Designing a minibinder against a Campylobacteraceae methyltransferase

A phenylalanine sits on a helix of our target, a methylated-DNA--protein-cysteine methyltransferase from Campylobacteraceae, offering an aromatic surface amid mostly polar neighbors. We approach this DNA repair protein with a 65-residue minibinder. Every structure and every effect on binding here comes from computation, with no experiment behind it.

The target sequence: MQKSYMKTPVGNLEIMADEIGIREINFTNNFINLDTKNTHIKKCIKELNEYFSGNLREFSVNLHIVATQFQRSVYEALLCIKYGKTATYGDIAKMINLPKSYRAVGNANSKNKIPIIIPCHRIVSQNSIGGYSGGIEIKKFLLDLESKFN

The starting binder: QFKLNLSNMTKEEALMELEDMIEYYEEEIEDMIEEGGLDSEELIAYKVILNQYKELKKKYEKLSQ

The predicted pose of the binder on its target:
């Protein structure tokens, strides 16, 4: 497992990958200037820079999603929510054919190891922005960014 | 209906899947009880499924691998 750090408008990100793809993106106060030879990390940093500049609508970097079968179904549904769009927890539950599972969807959403790229920030509550594992200020920033450039 | 497939998993992988399903059914059962459906056929079925997962988890915990 290799890692690198990047500075972004929402703070520092720790990016972790193996030979298959990106494993984790973590919000952190730490920064270490690491050169990486991992091509997935290099591409991830490039695409995240383009994303935060408003110049990227879809990520193409390879992901290595390590998750349970239920969690994976939620994350695959999340990946279908387009840039600048949002969905409710109930919408995701319907997409995975478990329409009453909205709380379990929320739990899986909060355990997302690859935020931003797997767009857990695009799930909202019916009448509010809802929560976010990185904090509501980051969620608000990401949603405002996508609304501005959509 | 979500179907869990444990074939060809390590003990650790299978336990992760079973723990996730136990949590799923525990939360769904709590929601049904809070809504006043204590004796519904759906609640009874969910409790049976939850118990099956708990028993299967116990079996996996006893494996030496």
């Amino acid at each position: 497992m290799q890692k690198s750090y990047m500075k972004t408008p929402v703070g520092n990100l720790e990016i972790m990958a193996d030979e298959i793809g990106i494993r984790e993106i973590n919000f952190t106060n730490n920064f270490i200037n690491l050169d990486t030879k991992n091509t997935h990390i290099k591409k991830c940093i490039k695409e995240l820079n383009e994303y935060f500049s408003g110049n990227l609508r879809e990520f193409s970097v390879n992901l290595h999603i390590v998750a349970t079968q239920f969690q994976r179904s939620v994350y695959e549904a999340l990946l279908c929510i387009k840039y600048g769009k949002t969905a409710t927890y109930g919408d995701i539950a319907k997409m995975i054919n478990l329409p009453k599972s909205y709380r379990a969807v929320g739990n899986a959403n909060s355990k997302n190891k690859i935020p931003i790229i797997i767009p857990c920030h695009r799930i909202v509550s019916q009448n509010s922005i809802g929560g976010y594992s990185g904090g509501i200020e980051i969620k608000k920033f990401l949603l405002d960014l996508e609304s501005k450039f959509n | 209906q979500f179907k869990l497939n444990l074939s060809n998993m390590t003990k650790e992988e299978a336990l992760m899947e079973l723990e996730d399903m136990i949590e799923y059914y525990e939360e769904e059962i709590e929601d049904m009880i809070e809504e006043g459906g204590l004796d519904s056929e759906e609640l009874i079925a969910y409790k049976v499924i939850l118990n099956q997962y708990k028993e299967l988890k116990k079996k996996y915990e006893k494996l030496s691998q």

That phenylalanine is the target's F70, and the binder's F2, M21 and Y24 gather around it. To one side lie the target's T68 and Q69, and to the other its positively charged K100, R103 and K111. The starting binder is our first running best.

Design 1. If the binder takes on G37E, its engagement with the target will likely be impaired. G37 lies in a binder loop with no lasting target contact, and the variant cannot be placed reliably, so contacts offer no explanation. Perhaps the loop needs backbone angles that glycine adopts more easily.

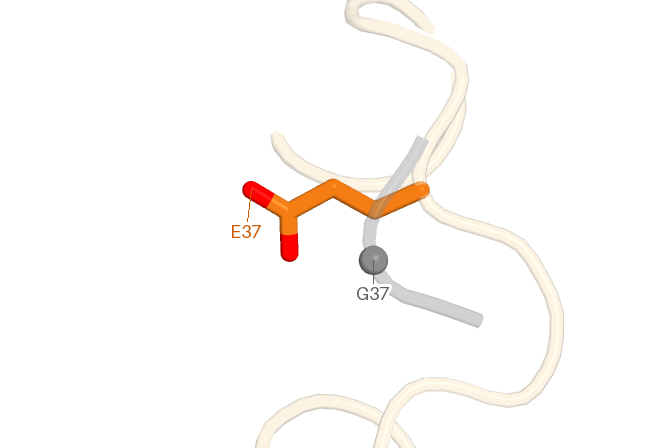
G37E, with the old residue in gray and the new in orange; target residues, blue in these close-ups, are too distant to appear here. Here and below, any dashes link polar atoms that lie close in one sampled model; the description keeps to bonds found in a majority of the models.

Design 2. M9F+E23D, placed in the running best, unfavorably shifts predicted binding. The binder's loop residue M9 only grazes the target's Q69, while E23, on helix 1, hydrogen-bonds to the target's N107 and forms a salt bridge with K111. The variant has no dependable pose. Aspartate may be too short to reach, but either mutation could be responsible.

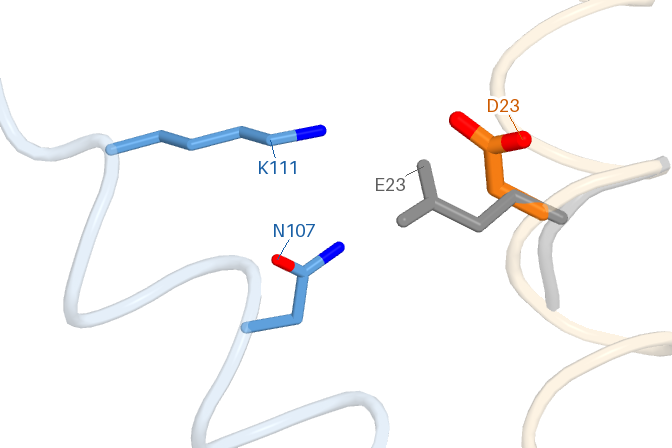
E23D beside the target's N107 and K111.

Design 3. F2V+E17D versus the running best: weaker predicted binding. F2, in the binder's opening loop, rests against the target's Q69, F70 and L98. E17, on helix 1, lies against the target's T68 and Q69 and hydrogen-bonds to the Q69 backbone. Both replacements are smaller, which may cost reach, but the placement is uncertain and we cannot separate their effects.

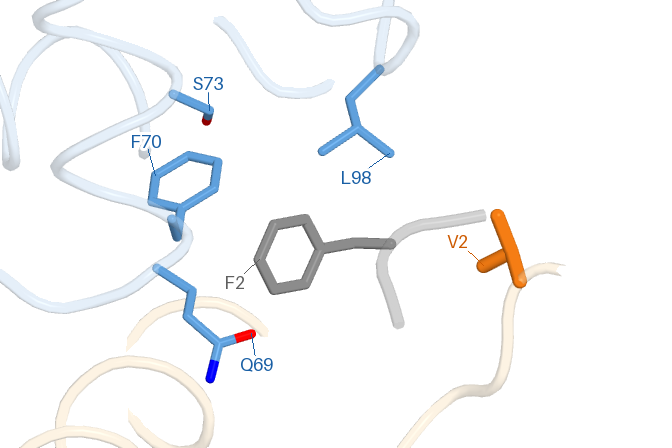
F2V, overlaid on the earlier pose, with the target's Q69, F70, S73 and L98.

Design 4. With E42I in place, predicted binding falls. E42, on the binder's second helix, forms a salt bridge with the target's K100. Isoleucine has no charge to offer that lysine, a plausible cost, though no trustworthy pose emerges to confirm it.

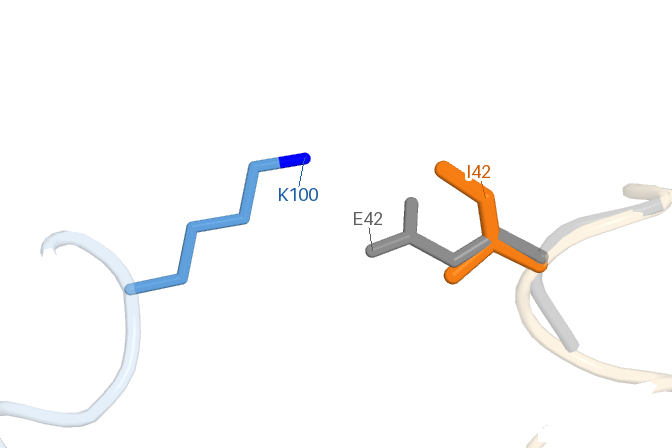
E42I near the target's K100.

Design 5. If we introduce E42D, we can expect looser binding. This time the negative charge stays, yet the binder again fails to settle convincingly. Taking both substitutions together, we might infer that pairing with the target's K100 needs glutamate's length as well as its charge.

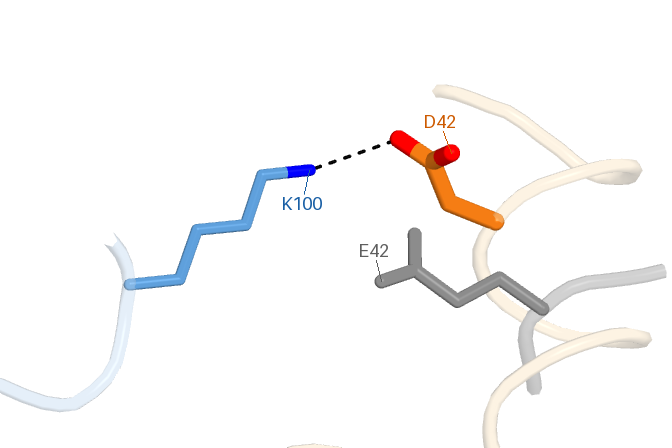
E42D near the target's K100.

Design 6. If the binder takes on E17H, its engagement will likely be severely impaired. Here position 17 changes alone, and the variant's placement is unclear. Glutamate's carboxylate is well suited to accepting a hydrogen bond from the backbone of the target's Q69. Histidine's ring probably cannot reproduce that geometry while also fitting against T68.

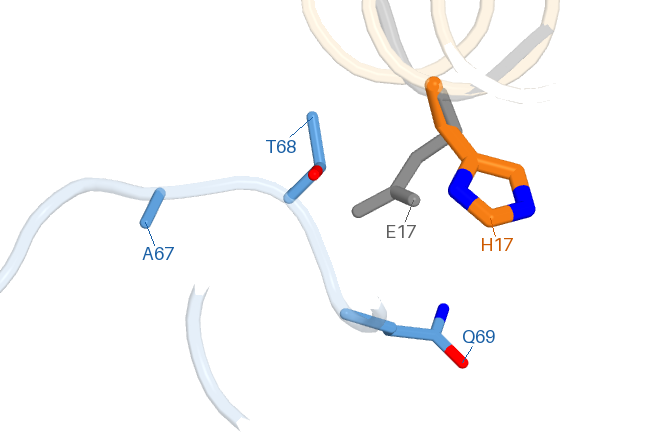
E17H, overlaid on the earlier pose, with the target's A67, T68 and Q69.

Design 7. M9N, placed in the running best, shifts predicted binding very unfavorably. The methionine merely brushes the target's Q69, too little to explain such a loss, and the asparagine variant yields no reliable complex. Methionine may instead help hold the binder's own loop in shape.

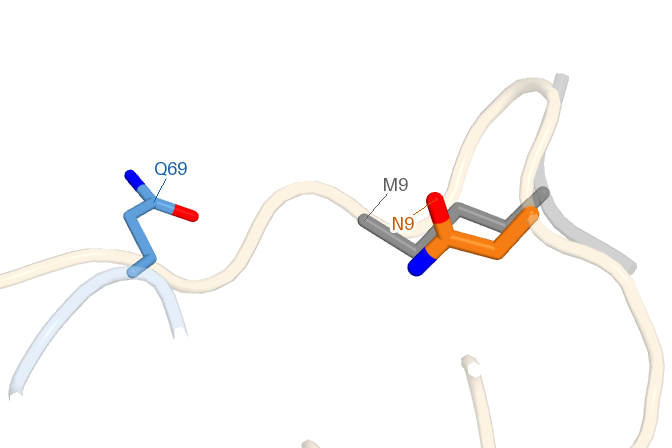
M9N near the target's Q69.

Design 8. E23R versus the running best: weaker binding, by prediction. We reverse the charge on the binder residue that meets the target's N107 and K111. The new pose is unresolved, but repulsion from the lysine is a reasonable guess. With the earlier aspartate variant, this hints that a long, acidic side chain suits the position.

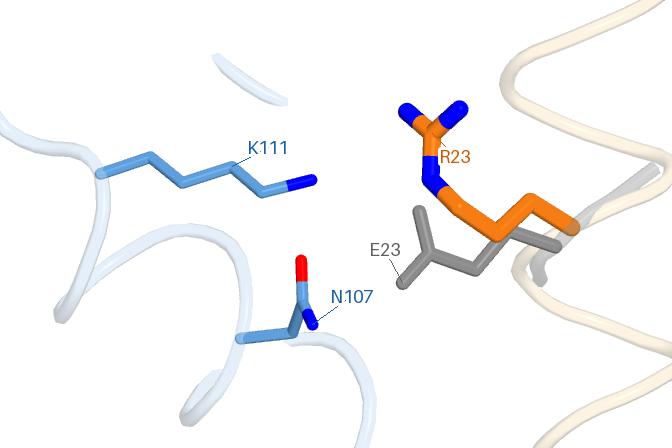
E23R beside the target's N107 and K111.

Design 9. With N5Y in place, predicted binding falls steeply. N5, in the binder's opening loop, hydrogen-bonds to the target's Q69 through its backbone. Tyrosine has the same backbone atoms, yet the variant finds no secure position. A side chain can affect a backbone contact indirectly, and this bulky ring may distort the loop.

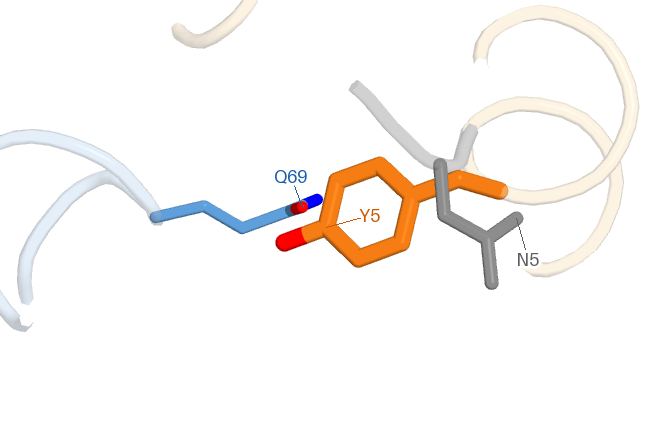
N5Y, overlaid on the earlier pose, with the target's Q69.

Design 10. If we introduce L4I, we can expect much tighter binding. Leucine in this binder loop hardly reaches the target's Q69, whereas isoleucine nestles against it. Farther off, the binder's Y24 gains a hydrogen bond to the target's S101, and its E28 comes to rest on that same serine. Branching closer to the backbone may steady the loop and seat the whole binder better. We carry L4I forward in the new running best.

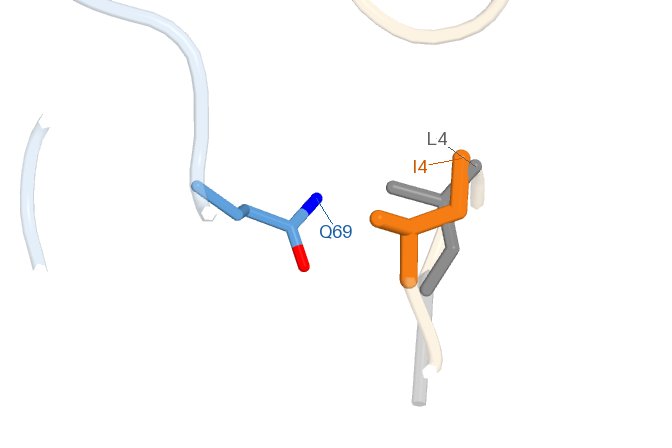
L4I beside the target's Q69.

Design 11. If the binder takes on E35L, its engagement will likely be about the same. E35, on helix 1, just skims the target's Y102, and leucine makes no persistent contact. The binder's E34 also loses a salt bridge with the target's R103, at little apparent cost. This edge seems to contribute little, and we keep E35.

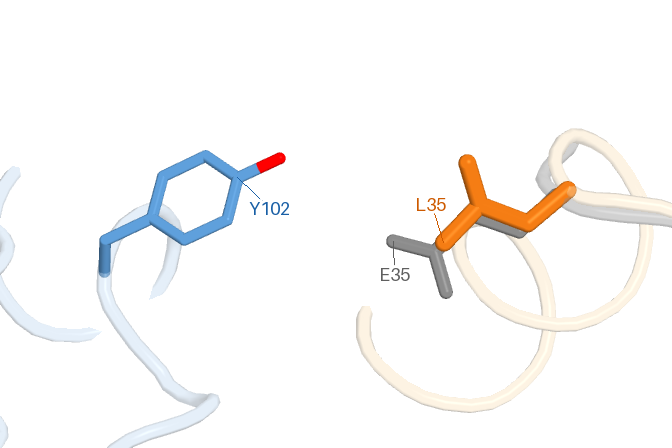
E35L near the target's Y102.

Design 12. E17K+Y24N, placed in the running best, shifts predicted binding sharply for the worse. Lysine cannot accept the hydrogen bond that E17 takes from the backbone of the target's Q69. Asparagine is much smaller than Y24, which spans the target's F70, S101 and A104 from helix 1. Either could account for the result, and there is no credible pose to inspect.

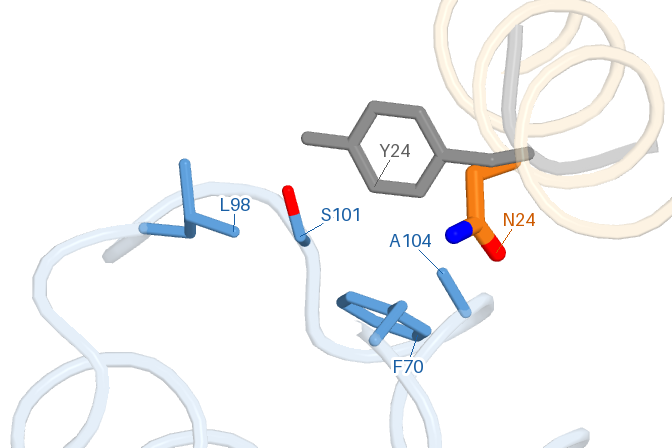
Y24N, overlaid on the earlier pose, with the target's F70, L98, S101 and A104.

Design 13. M9N, now alongside I4, versus the running best: far weaker predicted binding. Once more the complex is poorly defined, and methionine's faint touch on the target's Q69 does not explain it. Seeing this in both backgrounds supports the idea of a structural role within the binder.

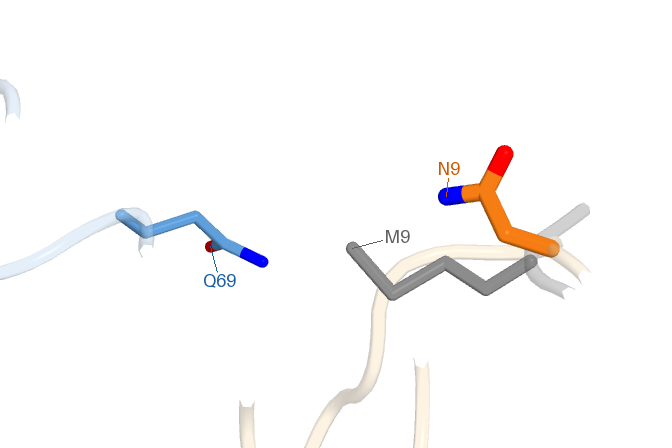
M9N, overlaid on the earlier pose, with the target's Q69.

Design 14. With Y24R in place, predicted binding falls. Arginine still lies against the target's F70 and A104 and hydrogen-bonds to S101, though it no longer sits snugly on that serine. Elsewhere, the binder's I4, M21 and E34 lose their respective contacts with the target's Q69, F70 and R103. A flat, rigid ring may hold the surrounding interface together better than a flexible, charged chain.

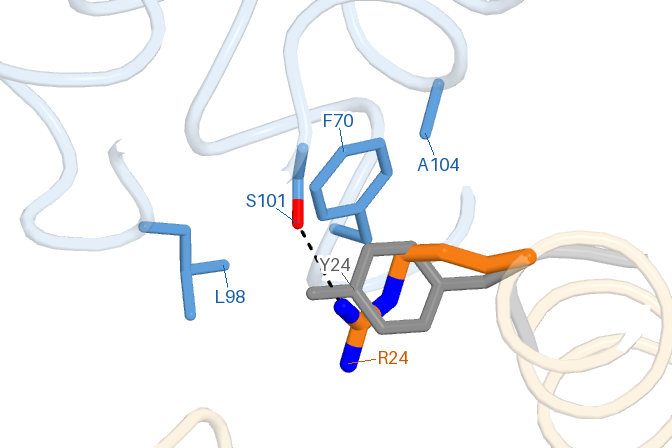
Y24R among the target's F70, L98, S101 and A104.

Design 15. If we introduce E28P, we can expect much looser binding. E28 leans on the target's S101, while proline meets K100 instead. The binder gains contacts from F2 to the target's S73, from Y24 to L98, and from E27 to the A104 backbone. But its M21 leaves the target's F70, and the salt bridges from E23 to K111 and E34 to R103 disappear. Proline lacks a backbone amide hydrogen and probably distorts helix 1, which the new contacts do not make up for.

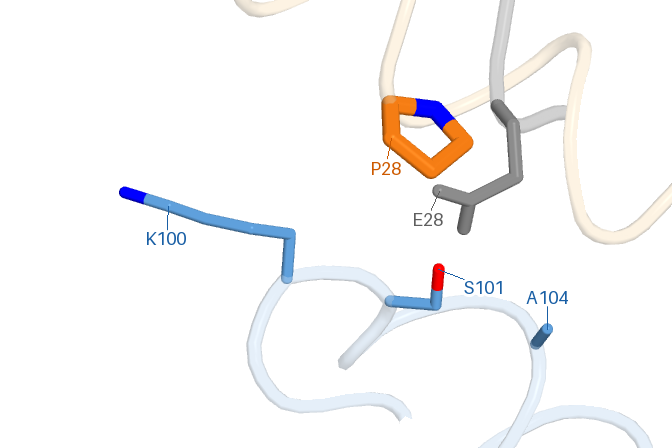
E28P with the target's K100, S101 and A104.

Design 16. If the binder takes on L18I+E30Y, its engagement will likely be enhanced. Both lie on helix 1, where neither leucine nor isoleucine at 18 keeps contact with the target. At 30, a salt bridge with the target's R103 gives way to tyrosine lying against it, and the binder's E34 loses its bridge too. Aromatic rings can pair well with arginine, but I18 could be helping within the fold, so the credit stays shared. Both mutations join the running best.

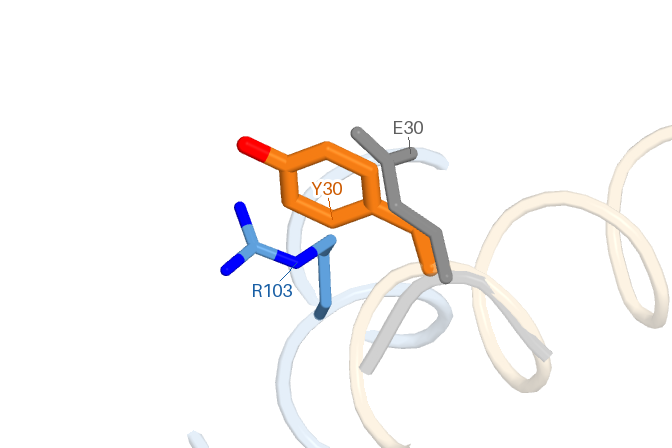
E30Y beside the target's R103.

Design 17. E27I, placed in the running best, favorably shifts predicted binding. Glutamate at this helix 1 position touches only the target's R103, while isoleucine fits against R103, A104 and N107. The binder's Y24 gives up its close fit on the target's S101 but keeps the hydrogen bond. A branched, nonpolar side chain seems to suit the alanine's methyl group and the carbon portions of its neighbors. We keep I27.

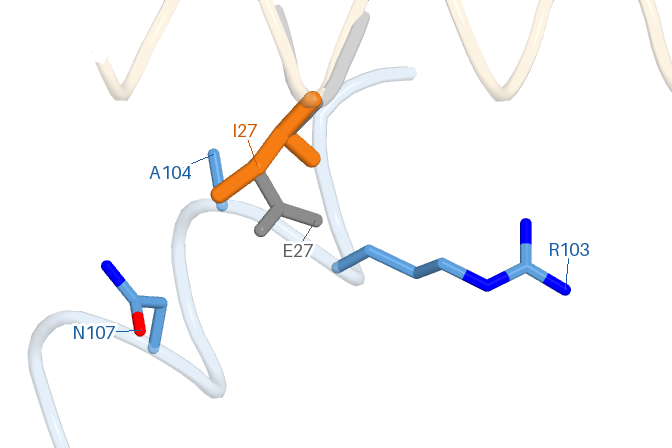
E27I against the target's R103, A104 and N107.

The best design overall carries L4I+L18I+E27I+E30Y. Its modelled interface is confident, and it is predicted to bind far better than the start.

Its sequence: QFKINLSNMTKEEALMEIEDMIEYYEIEIYDMIEEGGLDSEELIAYKVILNQYKELKKKYEKLSQ

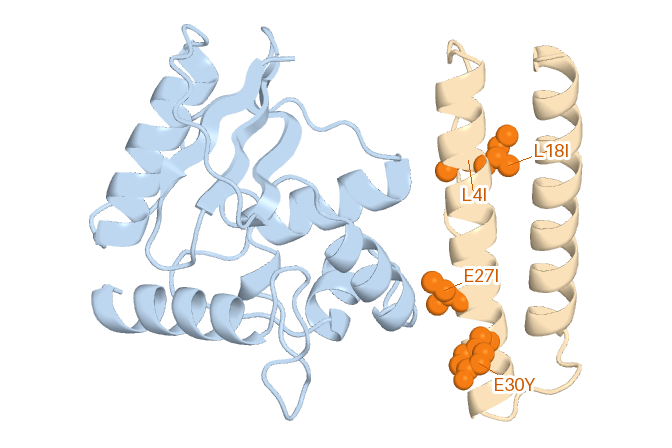
The final complex, with the target in pale blue, the binder in pale orange, and side chains that differ from the start as orange spheres.

So what does this target want? Around its F70, the predictions favor hydrophobic cover from the binder's F2, M21 and Y24, with tyrosine also supplying a hydrogen bond to S101. At the target's T68 and Q69, they favor isoleucine at binder position 4, asparagine at 5 and glutamate at 17, with D20 hydrogen-bonding to T68.

Along the target's helix bearing R103, they favor a nonpolar isoleucine at binder position 27 among acidic partners: E23 for N107 and K111, E28 for S101, and D31 for R103. I18 and Y30 are supported only as a pair. Neither Y30 nor E42 is among the final model's main contacts, although replacing E42 lowered predicted binding earlier.

Finally, the predictions argue against proline at binder position 28, arginine at 23 or 24, histidine at 17 and a bulky ring at 5. They also favor leaving M9 and G37 alone, even though these residues make little or no contact with the target.